Substitutions in a nanobody designed against RelE

The target was the addiction module toxin RelE from Hyphomicrobiales: MPRLVLSRQAARFLEALPTKQARQIAEKIAALAENPDAPASEPLRGYAPMRRLKAGEFRIVFVVEQDVLEIRLIGKRNDDEIYKALARALRK

The starting nanobody, numbered sequentially along its chain, was: EVQLVESGGGVVQPGGSLRLSCVASRIISDGSVSAWYRQTPGNQRDWLATIVGEILKNYADSVKGRFTVSRDNAKNTVYLQMNSLRPEDTALYYCRDEINGYWGQGTLVTVSS

The predicted pose of the binder on its target:
């Protein structure tokens, strides 16, 4: 079972959601932690080794390395904000 | 700045239970990723459990099924319920604000006959 880490953006996004939607995303993250190679995810193009997981209308961007599951970003499926937030997160 | 204060440590016999508390100086709902770690003599701190909000909990394999993390937002407190304690659980236990990187001072748990 990898250690779960959330970015500040991901944590704040979950906190702002209504409970039902937050629980939907949490269930997907829990399943991902039990099987990080789950077939539902796909590579995030141009951002290896990051992957993307669909959770209803939401998308979860994550990376798995060295027994750590890091949730880098959570956003809506039809929103350029995912890529803008990712670009900001990749600056040191 | 967040200040974290752990409490609830003590001496218990093998098979016993303890509940640790971690009180934060700020409302934890906004920075709601908290974790428990422990440190044994001669070793680095080991991760035990993470809680995100009230709904997402994740455990190290060594404690899964015996330890339960929980949160009471009204009291600004994170708990670690430790059951079926073993001598190898003897350690200094820390809570951590995973978002901001702040540590508590630790609370000592001793499991001994």
């Amino acid at each position: 079972m990898p250690r779960l880490v959330l970015s500040r953006q991901a944590a704040r996004f979950l906190e702002a959601l209504p409970t039902k939607q937050a629980r939907q995303i949490a269930e997907k993250i829990a399943a991902l932690a039990e099987n990080p190679d789950a077939p539902a995810s796909e590579p995030l193009r141009g951002y290896a080794p990051m992957r993307r997981l669909k959770a209803g209308e939401f998308r979860i961007v994550f990376v798995v390395e060295q027994d750590v599951l890091e949730i880098r970003l959570i956003g809506k499926r039809n929103d350029d904000e995912i890529y803008k937030a990712l670009a900001r997160a990749l600056r040191k | 700045e967040v200040q974290l204060v752990e409490s609830g440590g003590g001496v218990v016999q093998p098979g016993g239970s303890l509940r640790l508390s971690c009180v934060a100086s700020r409302i934890i709902s906004d920075g709601s990723v908290s974790a428990w770690y422990r440190q044994t003599p001669g070793n680095q701190r080991d991760w035990l459990a993470t809680i995100v909000g009230e709904i997402l909990k994740n455990y190290a394999d060594s404690v899964k099924g015996r330890f339960t993390v929980s949160r009471d937002n009204a009291k600004n407190t994170v708990y670690l319920q430790m059951n079926s304690l073993r001598p190898e659980d003897t350690a200094l236990y820390y809570c951590r604000d995973e978002i901001n990187g702040y540590w508590g001072q630790g609370t000592l748990v001793t499991v001994s006959s």

All structures and binding effects described here were computed, not measured.

Candidate 1. Val52Arg was predicted to bind more weakly than the starting design. Val52, in the binder's CDR2, had packed against the target's Leu6, and with arginine there the complex had no reliable pose. A long, charged side chain probably suited this nonpolar contact poorly.

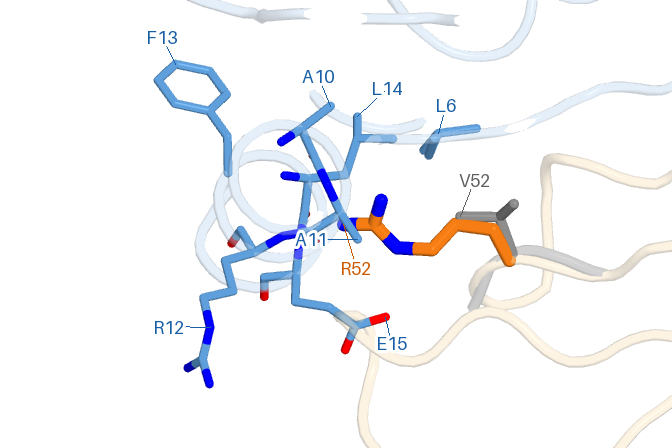
Val52Arg laid onto the earlier pose, with the old side chain in gray, the new one in orange and target residues, including Leu6, Ala11 and Leu14, in blue. These views use one predicted model apiece and draw its polar contacts as dashes; the text goes by what most predictions agree on, which may be fewer bonds.

Candidate 2. Asp30Asn/Ser32Ala came out far ahead in the prediction and became the best design so far. Neither CDR1 position had held a steady contact. Ala32 still had none, and Asn30 only grazed the target's Leu14, Glu15, Leu17 and Thr19. Elsewhere, the binder's Ser29 gained a hydrogen bond to the target's Glu15, and its Asn58 one to the Pro2 backbone. The benefit may have been indirect, and neither substitution could be credited alone.

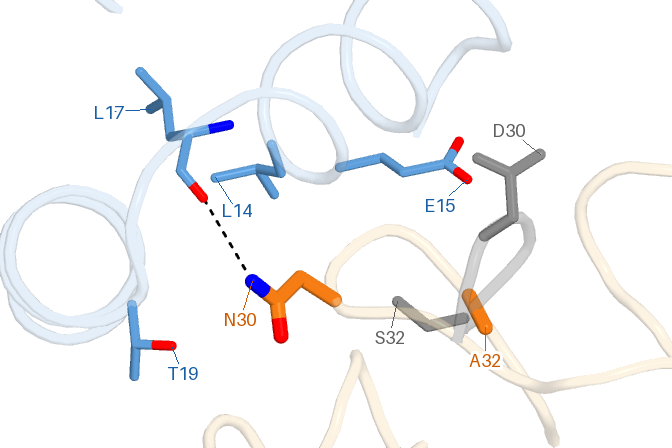
Asp30Asn/Ser32Ala near the target's Leu14, Glu15, Leu17 and Thr19, with the old binder laid onto the new pose.

Candidate 3. Ile55Phe/Tyr59Met/Glu98Gln was predicted to bind more tightly, and all three substitutions were carried forward. In CDR2, Ile55 had rested on the target's Ala22, Arg23 and Ala26, whereas Phe55 lay against Thr19 and Arg23. Position 59 still only brushed the target's Met1. In CDR3, Glu98 had skimmed the target's Arg3, while Gln98 packed on Val5 and hydrogen-bonded to the Leu6 backbone. An amide suits exposed strand backbone, though its share of the gain was not isolated.

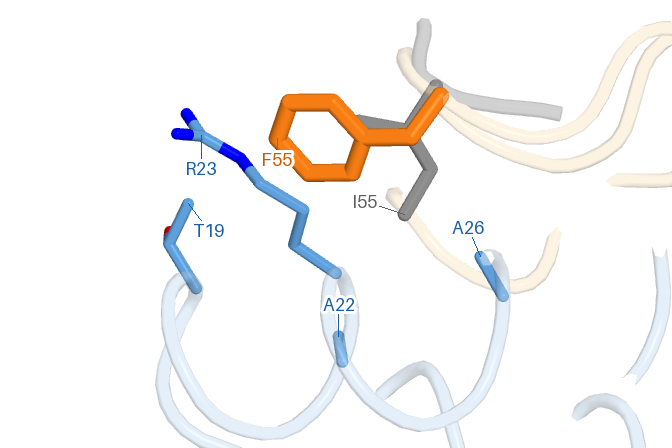
Ile55Phe beside the target's Thr19, Ala22, Arg23 and Ala26.

Candidate 4. With Phe55Asp, the design came out behind in the prediction. The binder's aspartate formed a salt bridge with the target's Arg23, replacing the ring's packing on Thr19 and Arg23. Pairing charges apparently did not repay the loss of a broad nonpolar surface against this helix.

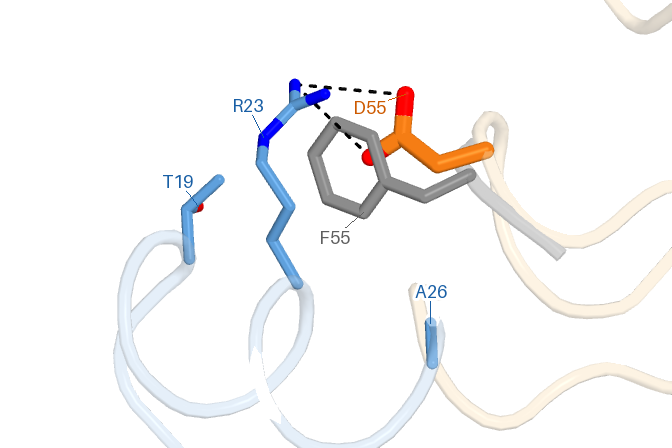
Phe55Asp beside the target's Thr19, Arg23 and Ala26.

Candidate 5. Leu56Phe/Asn58Tyr/Gln98Thr was predicted to bind much more weakly. In CDR2, Phe56 kept leucine's contacts with the target's Leu4, Ala26 and Ala30 but missed Ile29. Tyr58 added packing on the target's Met1 and Ala33 but lacked asparagine's hydrogen bond to the Leu4 backbone, and Thr98 lost the bond to the Leu6 backbone. Despite some new contacts elsewhere, the binder's Trp47, Val52 and Lys64 lost theirs with Pro2, Leu6 and Glu34, respectively. Together, the substitutions seemed to loosen the hold on the target's first strand.

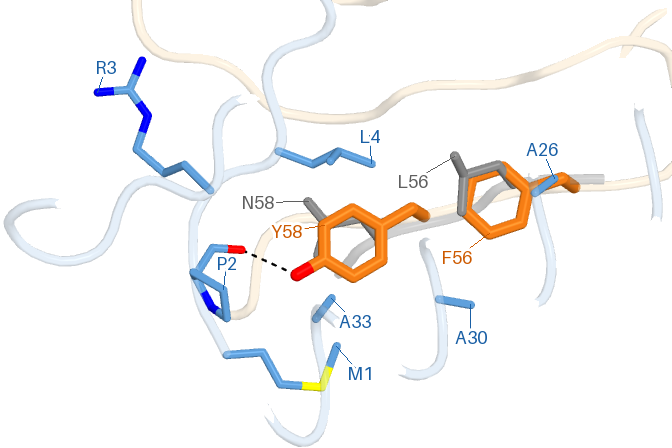
Leu56Phe and Asn58Tyr among the target's Met1, Pro2, Leu4, Ala26, Ala30 and Ala33.

Candidate 6. Met59Tyr came out about level in the prediction and was not kept. Either side chain made only glancing contact with the target's Met1. Since this restored the starting residue, position 59 had probably contributed little to candidate 3.

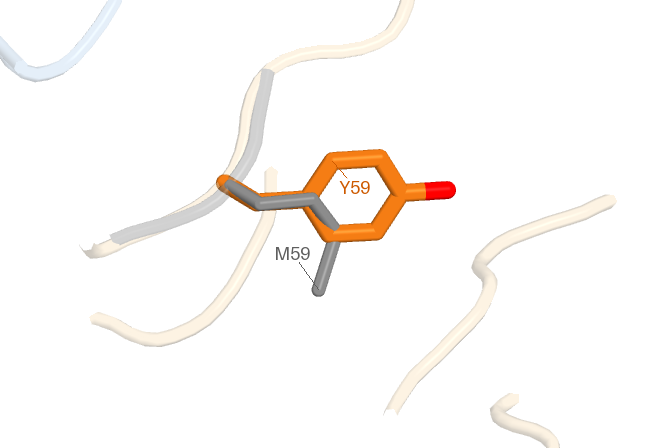
Met59Tyr, with no target residue close enough to be drawn.

Candidate 7. For Ser29Thr/Gln98Glu, the prediction was weaker binding. Thr29, in CDR1, still packed on the target's Glu15 but lost serine's hydrogen bond to it. Glu98 held no steady contact, and the binder's Trp47 left the target's Pro2. Unlike glutamine, a charged glutamate cannot donate a side-chain hydrogen bond, which may explain the lost link to the target's Leu6 backbone. Either substitution could have caused the decline.

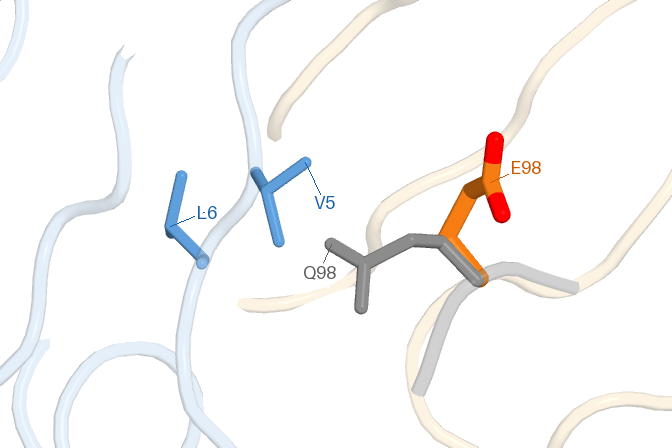
Gln98Glu beside the target's Val5 and Leu6.

Candidate 8. Ser29Lys/Gly31Pro was predicted to bind about as tightly as the best design so far, which stayed in place. Lys29 gave up serine's contacts with the target's Glu15 and formed no salt bridge. Pro31, like glycine, only grazed the target's Ala11 and Glu15. The binder's Thr50 gained packing and a hydrogen bond to the backbone at the target's Leu4, perhaps offsetting the loss in CDR1.

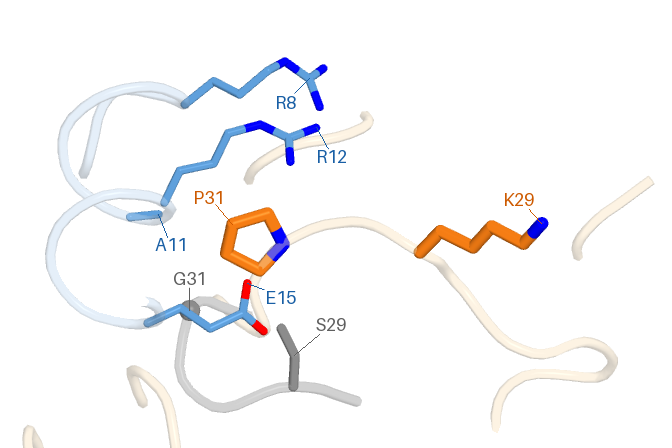
Ser29Lys/Gly31Pro near the target's Arg8, Ala11, Arg12 and Glu15, with the old binder laid onto the new pose.

Candidate 9. Gln98Tyr came out far behind in the prediction. The ring packed on the target's Val5 and Leu6, but the hydrogen bond to the backbone disappeared. Although CDR1 gained polar contacts with the target's Glu15 and Thr19, the binder's Trp47 and Val52 left Pro2 and Leu6, and its Asp61 lost a bond to the Met1 backbone. The bulky ring may have disturbed the fit along the strand.

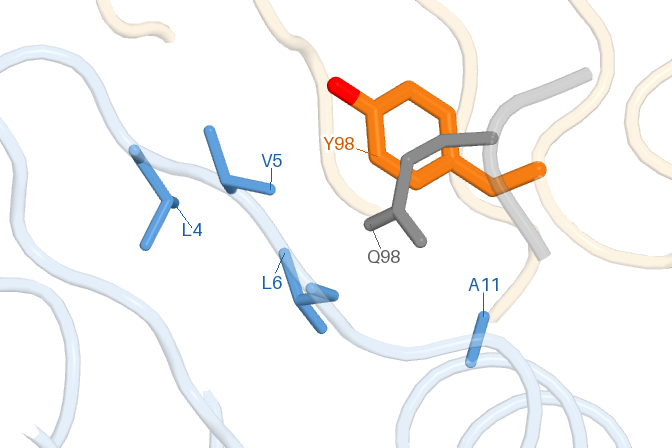
Gln98Tyr near the target's Leu4, Val5, Leu6 and Ala11, with the old binder laid onto the new pose.

Candidate 10. Gln98Met was predicted to bind much more weakly. Methionine merely brushed the target's Arg3, retaining neither the Val5 packing nor the bond to Leu6. The binder's Ser29 lost its bond to Glu15, and its Phe55 traded Thr19 for Ala22 and Ala26. Because methionine is close to glutamine in size, the result suggested that polarity mattered at position 98.

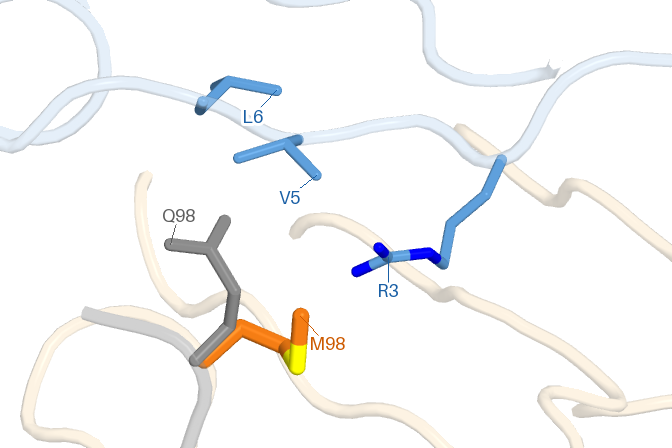
Gln98Met beside the target's Arg3, Val5 and Leu6.

Candidate 11. Gly31Pro/Val52Lys/Phe55Leu fell far behind in the prediction. No dependable pose emerged, so new contacts could not be read. Proline had been tolerated in candidate 8, while lysine, like arginine in candidate 1, put a charge where valine had met the target's Leu6. That made Lys52 a plausible cause, though losing the Phe55 ring could also have mattered.

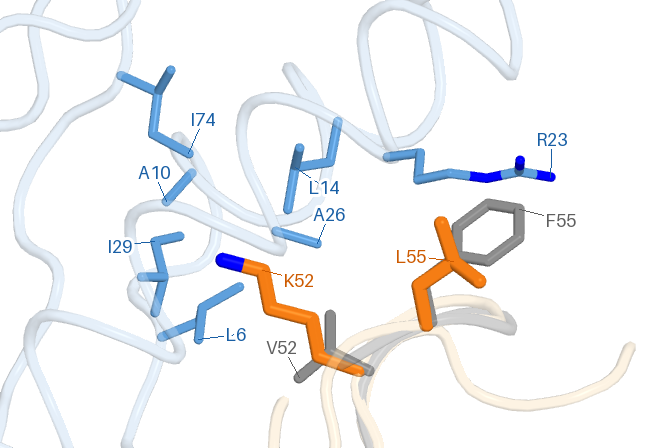
Val52Lys and Phe55Leu laid onto the earlier pose, near the target's Leu6, Leu14, Arg23, Ala26 and Ile29.

Candidate 12. Leu56Glu/Asn58Asp was predicted to bind far more weakly, and its placement on the target was uncertain. Leu56 had sat among the target's Leu4, Ala26, Ile29 and Ala30, and Asn58 had bonded to the backbone of Pro2 and Leu4. Burying a carboxylate in that nonpolar patch would probably be costly, as would losing the amide's hydrogen-bond donor, but the effects could not be separated.

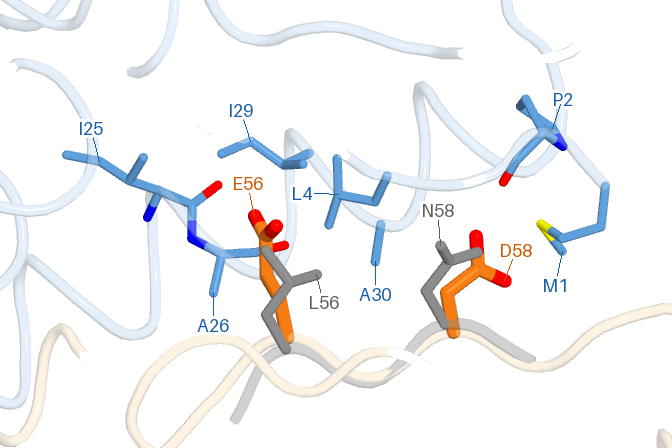
Leu56Glu/Asn58Asp laid onto the earlier pose, near the target's Pro2, Leu4, Ala26, Ile29 and Ala30.

Candidate 13. Gly53Leu was predicted to bind more tightly and became the best design so far. Glycine had made no steady contact from CDR2, whereas leucine packed against the target's Glu15, presumably along the nonpolar part of its side chain. The binder's Ala32 also settled on Glu15 as its Ser29 left, its Asn30 packed on Arg12, and its Phe55 moved from Thr19 to Ala22. Filling unused space seemed to improve the fit against the helices.

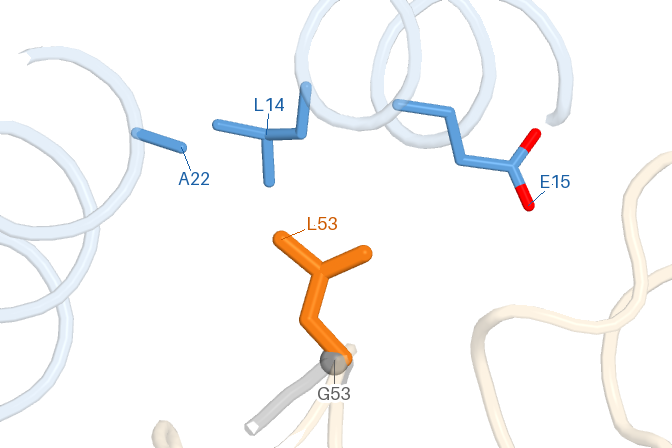
Gly53Leu beside the target's Leu14, Glu15 and Ala22.

Candidate 14. Asn30Asp/Ala32Gly/Gln98Glu finished roughly even in the prediction and was not adopted. Asp30 formed salt bridges with the target's Arg8 and Arg12, and Glu98 formed one with Arg3. However, Gly32 lost alanine's packing and backbone hydrogen bond to the target's Glu15, and position 98 let go of Val5 and Leu6. The gains and losses may have cancelled.

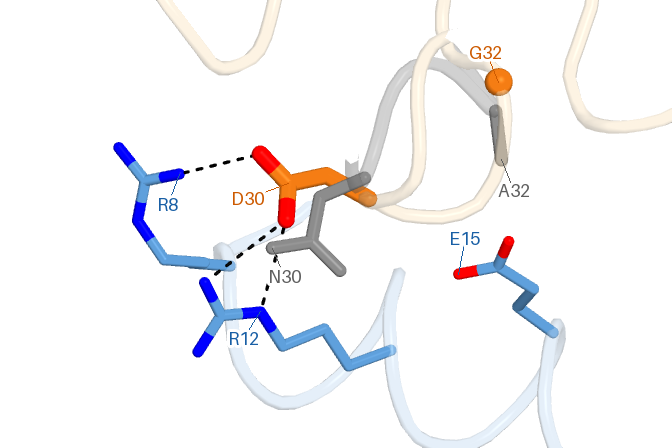
Asn30Asp and Ala32Gly near the target's Arg8, Arg12 and Glu15.

Candidate 15. With Val33Met/Gln98Arg/Asn100Phe, the binder was predicted to bind much more weakly. No trustworthy pose was found. Val33, in CDR1, had packed on the target's Leu6, while Gln98 and Asn100, in CDR3, had hydrogen-bonded to the Leu6 backbone and Arg8. Larger side chains may have crowded this region, and Arg98 may have been repelled by the target's arginines.

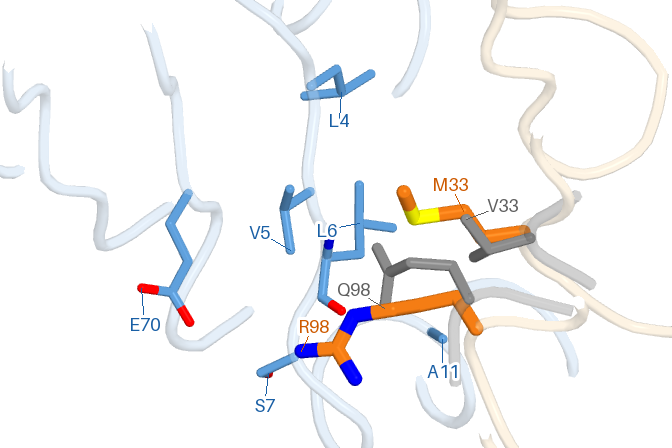
Val33Met and Gln98Arg near the target's Val5, Leu6, Ser7 and Ala11.

Candidate 16. Asn30Trp/Gly31Leu/Asn100Leu came out far behind in the prediction. Trp30 lost asparagine's packing on the target's Arg12, and Leu31 found no steady partner. Leu100 only grazed the target's Arg8, where asparagine had made a hydrogen bond. The binder's Ile99 also lost its backbone bond to Arg8, and its Leu53 left Glu15. This charged surface seemed to offer the added nonpolar bulk little to rest on.

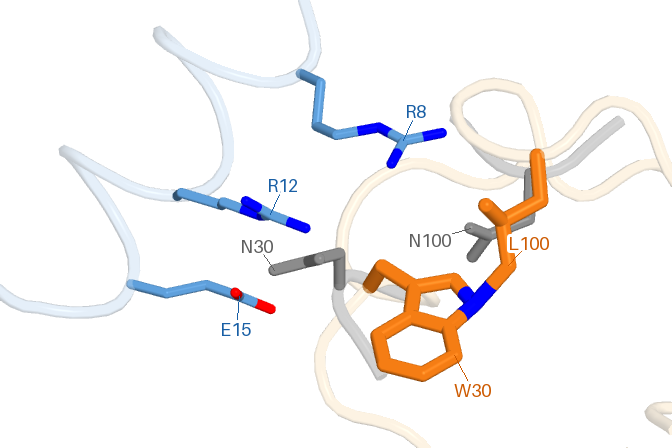
Asn30Trp and Asn100Leu near the target's Arg8, Arg12 and Glu15.

Candidate 17. Phe55Ile was predicted to bind far more weakly. Phenylalanine had covered the target's Ala22, Arg23 and Ala26, but isoleucine reached only Arg23. The pose shifted, creating some new contacts but pulling the binder's Asn30, Trp47 and Val52 off Arg12, Pro2 and Leu6, respectively. Although isoleucine was the starting residue, the flat ring now appeared important for seating the whole binder.

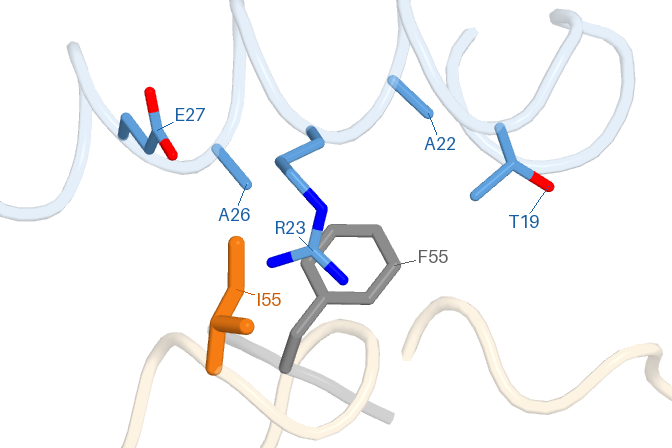
Phe55Ile beside the target's Ala22, Arg23 and Ala26.

Candidate 18. Asn30Gly/Ala32Lys/Gln98Glu left predicted binding about unchanged and was not kept. Lys32 preserved alanine's contacts with the target's Glu15, to which the backbones of Gly30 and Gly31 now also bonded. The binder's Ser29 and Tyr37 gained hydrogen bonds to Arg12 and Arg3. Against this, Glu98 only skimmed the target's Arg3, and packing on Met1, Pro2 and Leu6 diminished. The new polar contacts may have made up for a looser hold on the strand.

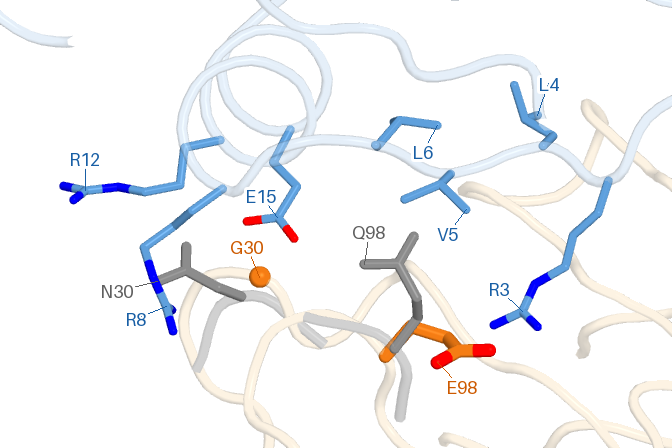
Asn30Gly and Gln98Glu near the target's Arg3, Val5, Leu6, Arg12 and Glu15.

The best design overall was candidate 13, carrying Asp30Asn/Ser32Ala/Gly53Leu/Ile55Phe/Tyr59Met/Glu98Gln. It had a confidently modelled interface and was predicted to bind far more tightly than the starting nanobody.

Its sequence was: EVQLVESGGGVVQPGGSLRLSCVASRIISNGAVSAWYRQTPGNQRDWLATIVLEFLKNMADSVKGRFTVSRDNAKNTVYLQMNSLRPEDTALYYCRDQINGYWGQGTLVTVSS

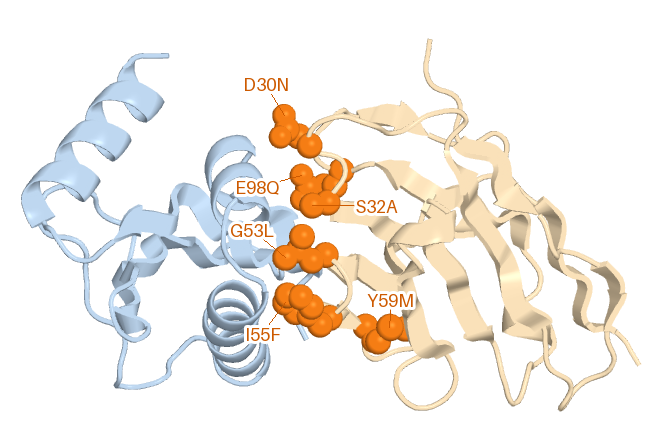
The final complex, with the target in pale blue, the binder in pale orange and side chains that differ from the start as orange spheres.

Against this target, the predictions favored a nonpolar CDR2 core: valine at binder position 52 on the target's Leu6, leucine at 53 on Glu15, phenylalanine at 55 across Ala22, Arg23 and Ala26, and leucine at 56 among Leu4, Ala26, Ile29 and Ala30. Around it, they favored amides, with the binder's Asn58 and Gln98 bonding to the target's N-terminal backbone and its Asn100 to Arg8. The support for positions 56, 58 and 100 came only from combined substitutions. The binder's Val33 and Ile99, with framework residues Trp47, Asp61 and Lys64, completed the modelled interface.

The predictions argued against charge at binder positions 52, 55 and probably 56, against isoleucine in place of Phe55, and against tyrosine or methionine at 98. Glutamate at 98 held level only in candidates that gained other polar contacts. Position 59 and CDR1 positions 29 to 32 were more tolerant, although the candidate with bulky nonpolar residues at 30, 31 and 100 fared poorly. New salt bridges that came at the cost of existing packing brought no predicted gain.